# Editing a minibinder against GlcNAc-PI de-N-acetylase

The site on this GlcNAc-PI de-N-acetylase, from Bacteria candidate phyla, poses a mixed chemical problem. Aromatic and aliphatic side chains lie beside an acidic helical stretch, so a helical, 93-residue minibinder must cover oily surface while accommodating charge. All structures and effects described here are computed, not measured.

Target sequence, possibly a single domain: MKIKDSFKETFKDVKNVLVVLAHPDDMEISCGGLIIRLIDNGVQVRLVATTNGGKGMKDKKGLKEEEYAKQRVAEQFKAGKVLGIEEVENFNLEIPDGELEASVENIGKIAFHIRQFKPDLVITHNPDNCIIEFFNRSTWVNHRDHRNTALITIDAVYPYSRDRGFFTSQFEKDKLEPHTVKKLLLTDSYTAASVKFFAIDNYLSKKKIALQQHLTAFDPSDADDYLQENKFENGYYEPLGFYEVY

Starting binder: SSIFDVLDEVIEELAERFDEDVVLIFEIKLKRFLRFFRRYHRRRGVDRREMEARFEEELREMLEQMIYEYERDERFSRHGGGPRFFRFFRRFR

In silico complex, binder last:
């Protein structure tokens, strides 16, 4: 089957893209090639990772969770630099791994970034992806931080960043204004009706190097497996679920 | 051959029976499943070769079940029932 590249259509009139994902490495795995491509095409990209990833180490040799978390966050910034994300646009909320709550307070943190950065498009996890089912044979529960990152981000898109009644101190103290996001890309669980494919053939080397910064989470050779996941019959693509929202 | 070669074989078998859009979504889900499967077994000390053998067995059993359901639905459709792929389409929507 020949896959069509949806980049030009999807990112028409898109100048700012906000990525909100749970853990260091989530962006590089799911859309690292797309992010490089966006930056190469003059699109501004901000990353907000919600948690420090401190429980996601491959080997827990003699370090405490706090020490691993510092390594994971540092690796996020190194990987973001490889992708071309400006240092001032790379954020980690440093919520402990596994402890992200779908709270109004955490929604407010994302709403602040939406109002400050003014994204035309937001990339996050799929909020409906709680149970990951594989043809009735194997069923997994999606990570709590993925689910809650998706929930707080979708709520921040509407109503919390758009309507004037929410987080009004952001207008007074931070001199921000309400902002409307019109496009979403979701990194987890897709439908045939929503999935868009983005060609990344020209960005494989940079994506690989960015993935390889995450030494606490996986081995450098694991990057090849992630690139193989992107290989389809007629090239390399990153699939994301696309929605235009009111 | 690598586990990705096995995955390609399974996708080719499915493409003989299912619409391109369904096969494509299934391919994405299989690759995602392989990722979770690798992480799960690595944390339990299962080596890569053994993990891939377990995954291949799971793929083969899944393929048999999908072909069985396809052939059952084909028989239903041929006797004037509903569309032959409704159950699979709902799962991949």
């Amino acid at each position: 089957m020949k896959i069509k590249d949806s980049f030009k259509e999807t990112f028409k009139d898109v100048k700012n893209v906000l990525v909100v994902l749970a853990h260091p490495d989530d962006m590089e795995i799911s859309c690292g090639g797309l992010i490089i491509r966006l930056i190469d095409n003059g699109v501004q990209v901000r990353l907000v990772a919600t948690t420090n990833g401190g429980k996601g180490m491959k080997d827990k040799k003699g370090l405490k969770e706090e020490e691993y978390a510092k390594q994971r966050v540092a690796e996020q910034f190194k990987a973001g630099k490889v992708l071309g994300i400006e240092e001032v646009e790379n954020f980690n909320l440093e919520i402990p791994d596994g402890e992200l709550e779908a709270s109004v307070e955490n929604i407010g943190k994302i709403a602040f970034h939406i109002r400050q950065f003014k994204p035309d498009l937001v990339i996050t996890h799929n909020p409906d992806n709680c149970i990951i089912e594989f043809f009735n044979r194997s069923t997994w529960v999606n990570h709590r931080d993925h689910r809650n990152t998706a929930l707080i981000t979708i709520d921040a898109v509407y109503p919390y960043s758009r309507d004037r009644g929410f987080f009004t101190s952001q207008f007074e103290k931070d001199k921000l204004e309400p902002h409307t996001v019109k496009k979403l890309l979701l990194t987890d669980s897709y439908t045939a009706a929503s999935v868009k494919f983005f060609a990344i053939d020209n960005y494989l080397s940079k994506k690989k190097i960015a993935l390889q910064q995450h030494l606490t989470a996986f081995d450098p050779s694991d990057a090849d497996d992630y690139l193989q996941e992107n290989k389809f019959e007629n090239g390399y693509y990153e699939p994301l679920g696309f929605y235009e929202v009111y | 051959s690598s586990i990705f070669d096995v995955l390609d074989e399974v996708i080719e078998e499915l493409a003989e029976r299912f619409d391109e859009d369904v096969v494509l979504i299934f391919e994405i889900k299989l690759k995602r499943f392989l990722r979770f499967f690798r992480r799960y077994h690595r944390r339990r000390g299962v080596d890569r070769r053994e993990m891939e053998a377990r995954f291949e067995e799971e793929l083969r059993e899944m393929l048999e079940q999908m072909i069985y359901e396809y052939e059952r639905d084909e028989r239903f459709s041929r006797h004037g029932g509903g569309p032959r792929f409704f159950r699979f389409f709902r799962r991949f929507r």

Each mutant is made from, and compared with, the working design, meaning the best binder so far.

## 1. Phe4Tyr

Phe4Tyr registers as a predicted affinity gain. In the binder's first helix, Phe4 rests against target Asp225, Gln228 and Glu229. Tyrosine stays against Gln228, gives up Glu229 and hydrogen-bonds to Asp225. Its hydroxyl probably suits this polar, acidic surface better than a bare ring does. The edit enters the working design.

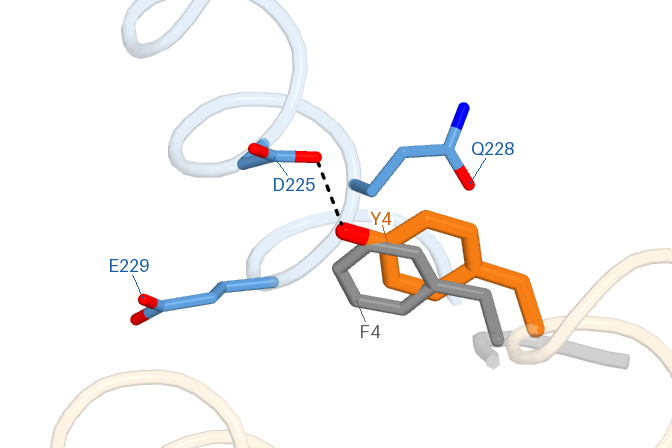
Phe4Tyr beside target Asp225, Gln228 and Glu229, with the old side chain gray, the new one orange and target residues blue. These views use one predicted model apiece and draw its polar contacts as dashes; the description keeps to bonds found in a majority of the models.

## 2. Phe76Ile

Swapping in Phe76Ile is expected to leave an equally good binder. Neither side chain at this third-helix position makes lasting contact with the target, which likely explains the indifference. Phe76 stays.

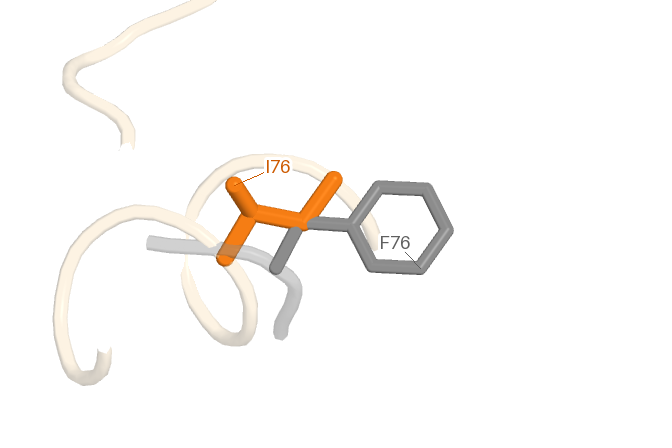
Phe76Ile, with no target residue near enough to draw.

## 3. Leu24Glu and Arg35Glu

With Leu24Glu and Arg35Glu, the target is predicted to find the binder a far looser partner. Both positions lie in the second helix, where Leu24 nestles against target Met1, Ile3 and Phe197, and Arg35 lies along target Tyr226 and forms a salt bridge with Glu229.

The mutant has no reliably modelled placement, so its contacts are unknown. One glutamate would put charge into an oily patch and the other would face a like charge. Either could account for the loss, and both are discarded.

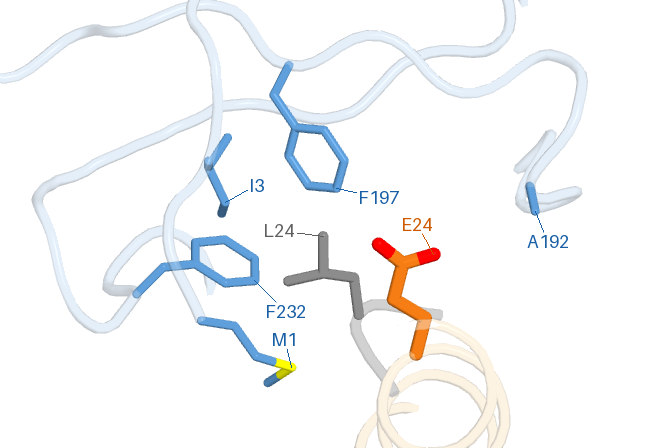
Leu24Glu laid onto the earlier design's pose, near target Met1, Ile3, Phe197 and Phe232.

## 4. Phe88Trp

In models of the complex, the Phe88Trp mutant binds about as favorably as the working design. Phe88, in the fourth helix, has no persistent target contact, whereas the larger tryptophan reaches target Phe135. Binder Lys29 also gains target Tyr190, while binder Ile25 loses target Ala192. These changes may offset each other, and the edit is not kept.

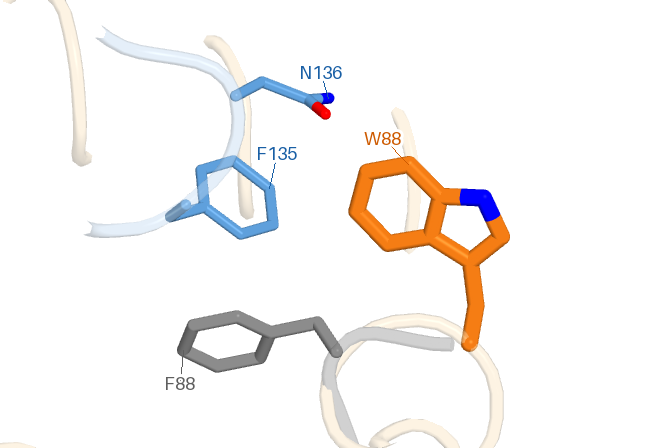
Phe88Trp near target Phe135 and Asn136, with the old binder laid onto the new pose.

## 5. Ile28Phe and Arg35Tyr

Carrying Ile28Phe and Arg35Tyr, the modelled complex appears far less stable. Ile28, in the second helix, sits among target Tyr190, Phe197, Phe232 and Pro239. Phenylalanine trades Tyr190 and Phe232 for Val195. Tyr35 lacks the salt bridge to target Glu229, instead touching Ile29 and hydrogen-bonding to Ser30 and Asp188.

The binder shifts, and its Leu24 and Ile25 lose some hydrophobic contacts. Excess bulk at 28 and lost charge at 35 are both plausible causes. Neither edit is retained.

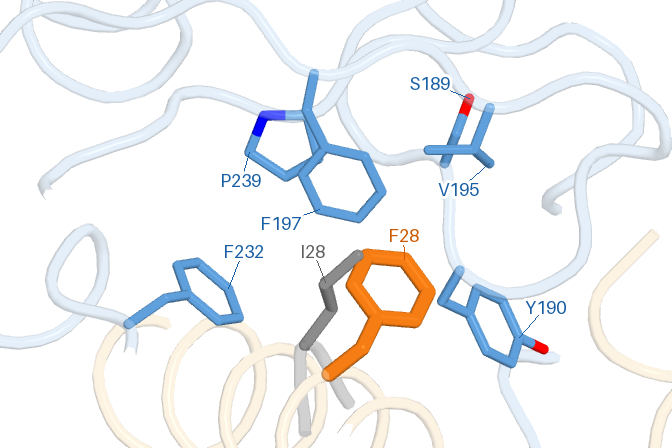
Ile28Phe among target Tyr190, Val195, Phe197, Phe232 and Pro239.

## 6. Phe92His

Phe92His registers as probably neutral for predicted affinity. Near the end of the fourth helix, Phe92 only grazes target Tyr190, and histidine holds no lasting contact. There seems little to lose here, and Phe92 stays.

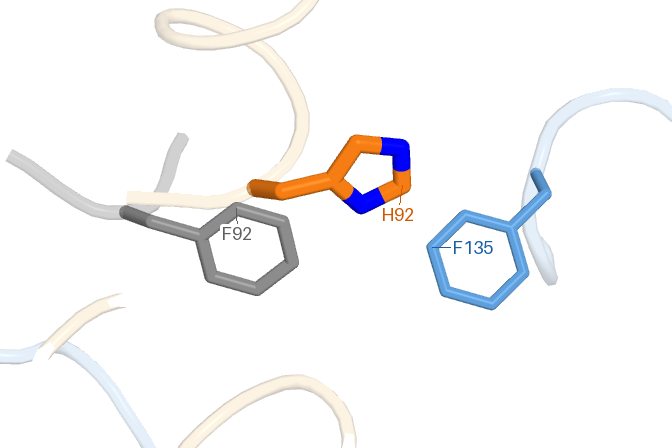
Phe92His near target Phe135, with the old binder laid onto the new pose.

## 7. Glu58Leu

Swapping in Glu58Leu should leave predicted binding about as strong. Glu58, in the third helix, forms a salt bridge with target Arg137, which leucine merely brushes. The bridge appears dispensable, perhaps because binder Glu61 also pairs with that arginine. The edit is set aside.

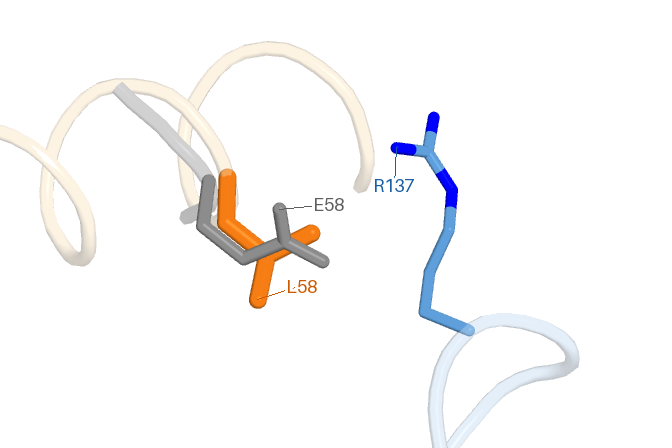
Glu58Leu beside target Arg137.

## 8. Phe26Ile and Arg90Glu

With Phe26Ile and Arg90Glu, the target is expected to find the binder a tighter partner. Position 26, in the second helix, leans on target Phe135 before and after. Position 90, in the fourth helix, has no persistent target contact as either residue.

The contacts do not explain the gain. Isoleucine might fit Phe135 better, or glutamate might improve the binder's internal charge balance, but neither edit is tested alone. Both join Tyr4 in the working design.

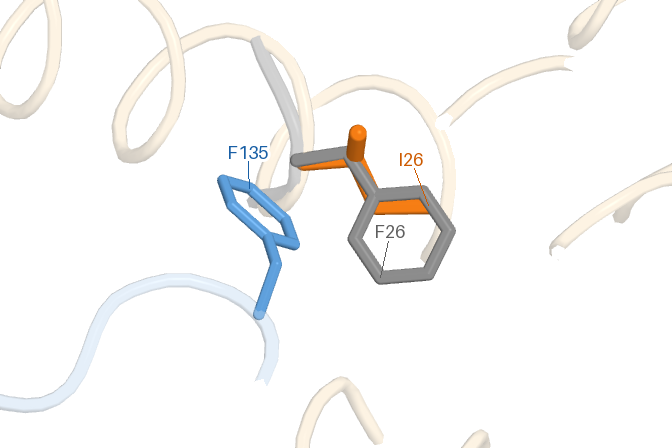
Phe26Ile against target Phe135.

## 9. Leu24Ile and Tyr40His

In models of the complex, the Leu24Ile, Tyr40His mutant binds far less favorably than the working design. Both edits fall in the second helix. Ile24 keeps target Met1 and Phe197 but loses Ile3, and His40 loses tyrosine's contact with target Trp140. Isoleucine branches closer to the backbone than leucine and may fill the patch poorly, though the smaller ring at 40 could also contribute. Both edits are dropped.

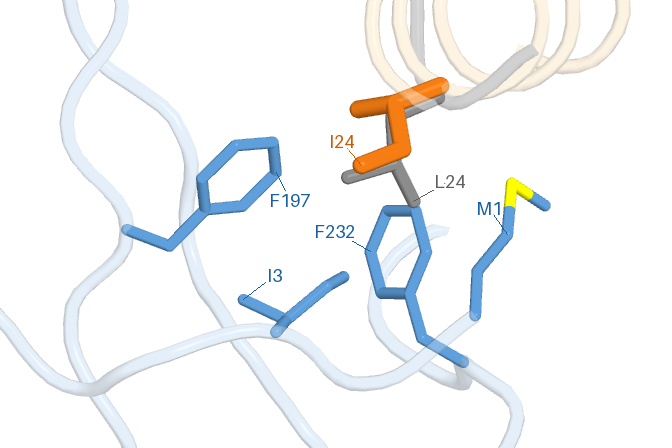
Leu24Ile near target Met1, Ile3, Phe197 and Phe232.

## 10. Ile25Leu and Tyr40His

Carrying Ile25Leu and Tyr40His, the modelled complex appears about as stable as before. In the second helix, Leu25 preserves isoleucine's contacts with target Tyr190, Thr191 and Ala192 but loses Val195. His40 now stays against target Trp140, and binder Lys29 gains a hydrogen bond to the backbone of target Glu133.

Histidine is tolerated here, which suggests, without proving, that Leu24Ile drives the previous mutant's loss. The working design is unchanged.

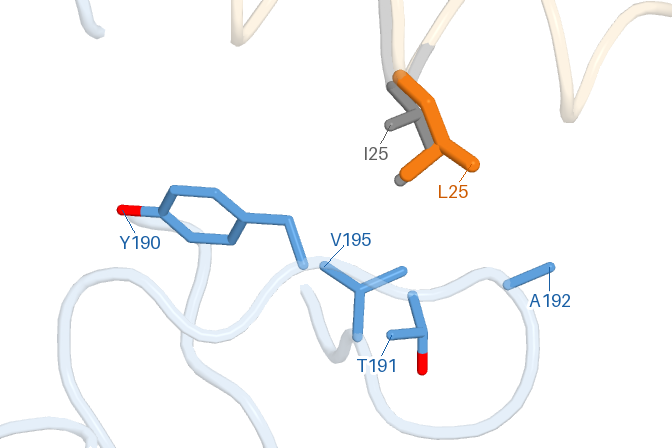
Ile25Leu beside target Tyr190, Thr191, Ala192 and Val195.

## 11. Phe86Leu and Phe92His

Phe86Leu with Phe92His registers as making little difference to predicted affinity. In the fourth helix, position 86 has no lasting target contact either way. Phe92 touches target Phe135 in the current working design, and histidine does not. Binder Phe89 picks up that ring and may compensate. Neither edit is kept.

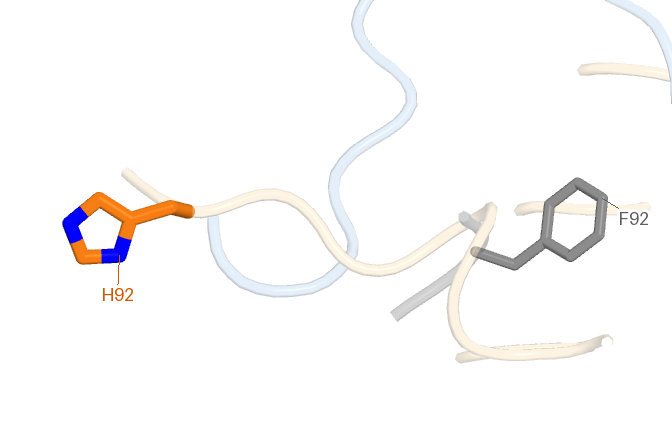
Phe92His with the old binder laid onto the new pose and no target residue near enough to draw.

## 12. Arg42Lys

Swapping in Arg42Lys is predicted to leave an equally good binder. Lysine preserves this second-helix position's salt bridges with target Asp219 and Asp222, so either positive side chain seems to serve. Arg42 remains.

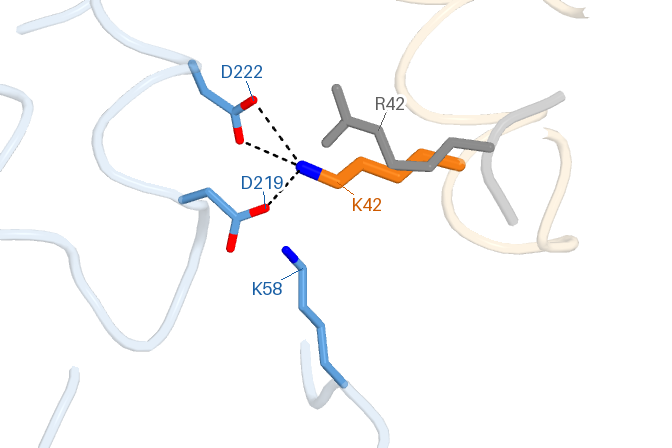
Arg42Lys near target Lys58, Asp219 and Asp222.

## 13. Phe92His on the updated design

With Phe92His alone in the current working design, the target is expected to find an essentially unchanged partner. The residue leaves target Phe135 for Tyr190 and forms a backbone-to-backbone hydrogen bond with Ala192. Binder Lys29 and Leu30 switch from target Phe135 to Phe134. This region seems to allow several comparable arrangements, and the edit is not adopted.

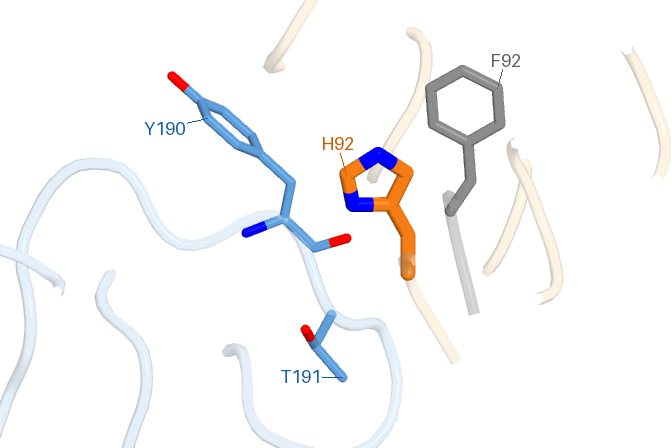
Phe92His near target Tyr190 and Thr191, with the old binder laid onto the new pose.

## 14. Phe92Tyr

In models of the complex, the Phe92Tyr mutant binds about as favorably as the working design. Both rings rest on target Phe135, and the added hydroxyl finds no hydrogen-bond partner on the target. Together with the histidine results, this suggests an undemanding position. Phe92 stays.

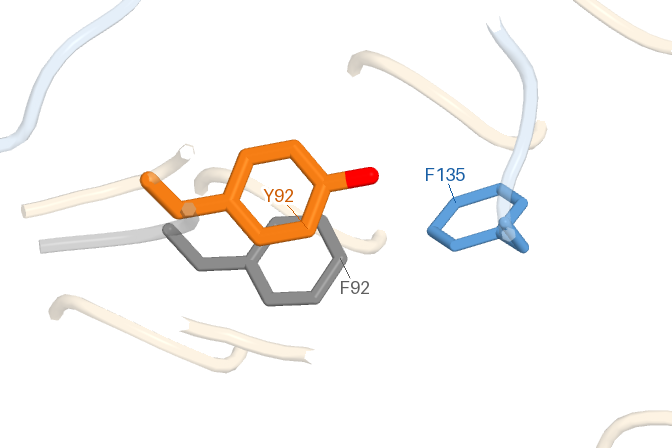
Phe92Tyr against target Phe135.

## 15. Arg43His

Carrying Arg43His, the modelled complex appears about equally stable. Neither residue at this second-helix position engages the target consistently, so the lost charge probably costs little. The edit is set aside.

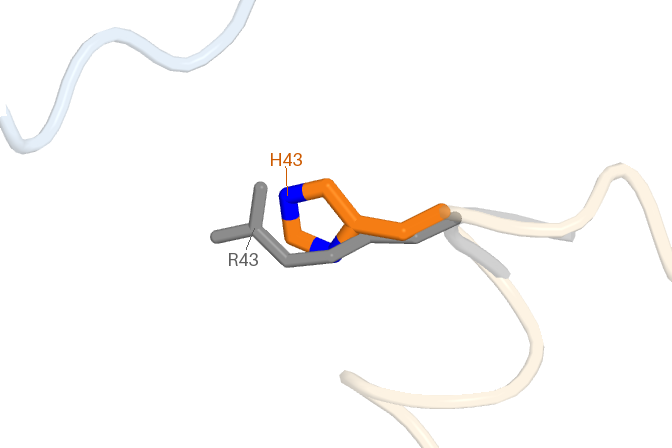
Arg43His, with no target residue near enough to draw.

## 16. Ile28Phe and Phe33Trp

Ile28Phe with Phe33Trp registers as a large predicted affinity loss. Phe28 keeps target Tyr190 and Pro239 and gains Ser189, but loses Phe197 and Phe232. Further along the second helix, Trp33 retains target Phe134 and hydrogen-bonds to Ser138, which phenylalanine simply touches. Binder Ile25 loses target Tyr190 and Thr191.

Both mutants containing Phe28 fare much worse and disturb Ile25, suggesting that the ring is too bulky for its pocket, although it is never tested alone. Both edits are discarded.

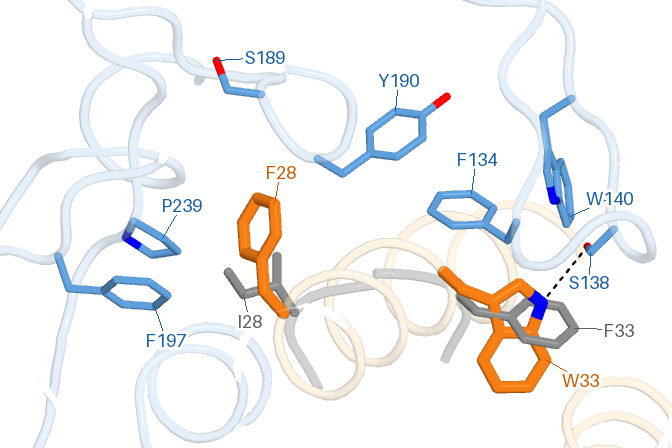
Ile28Phe and Phe33Trp among target Phe134, Ser138, Trp140, Tyr190, Phe197 and Pro239.

## 17. Leu30Met

Swapping in Leu30Met is expected to leave binding about as strong. Both side chains reach from the second helix to target Phe135, which seems to accept either hydrophobic shape. Leu30 stays.

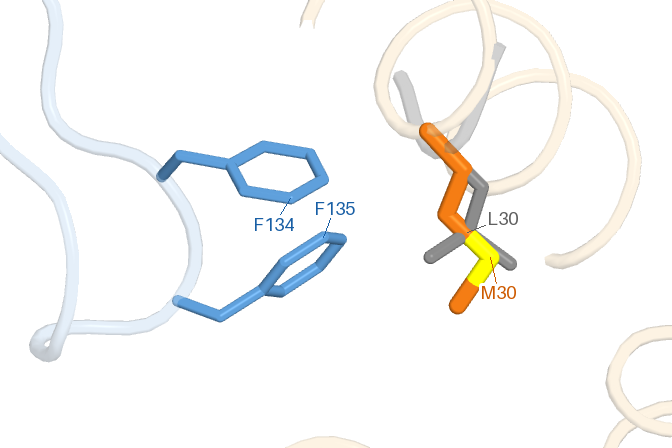
Leu30Met beside target Phe134 and Phe135.

## What the target wants from a binder

The best design overall carries Phe4Tyr, Phe26Ile and Arg90Glu. It is predicted to bind better than the starting binder, with a confidently modelled interface.

Final binder: SSIYDVLDEVIEELAERFDEDVVLIIEIKLKRFLRFFRRYHRRRGVDRREMEARFEEELREMLEQMIYEYERDERFSRHGGGPRFFRFFERFR

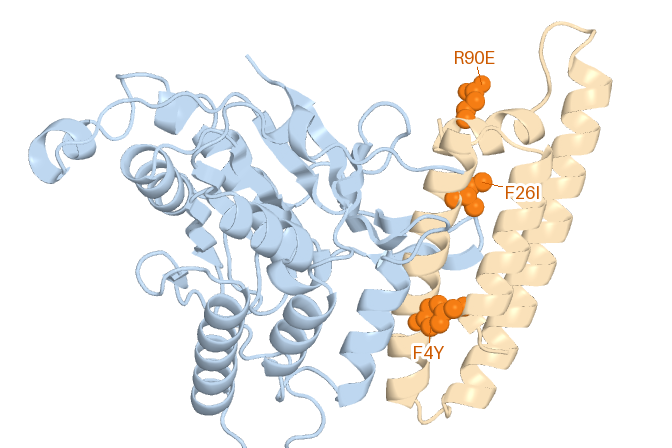
The final complex, with the target pale blue, the binder pale orange and side chains that differ from the start shown as orange spheres.

The binder's second helix carries most of the interface. The predictions favor aliphatic side chains against the target's hydrophobic patch around Ile3, Tyr190, Phe197 and Phe232: leucine at 24, isoleucine or leucine at 25, and isoleucine at 28. Binder positions 26, 30, 33 and 36 supply hydrophobic cover for target Phe134 and Phe135, with Ile26 favored in combination with Glu90.

Along the target's acidic stretch, the favored design offers a hydrogen-bonding tyrosine at 4 and positive side chains at 35, 38, 42 and 48. Binder Arg32 also pairs with target Asp188. Positions 43, 58, 76, 86, 88 and 92 tolerate the edits tried, without predicted benefit.

The predictions argue against glutamate or isoleucine at 24, phenylalanine at 28, and glutamate or tyrosine in place of Arg35, though each of these warnings rests on paired edits.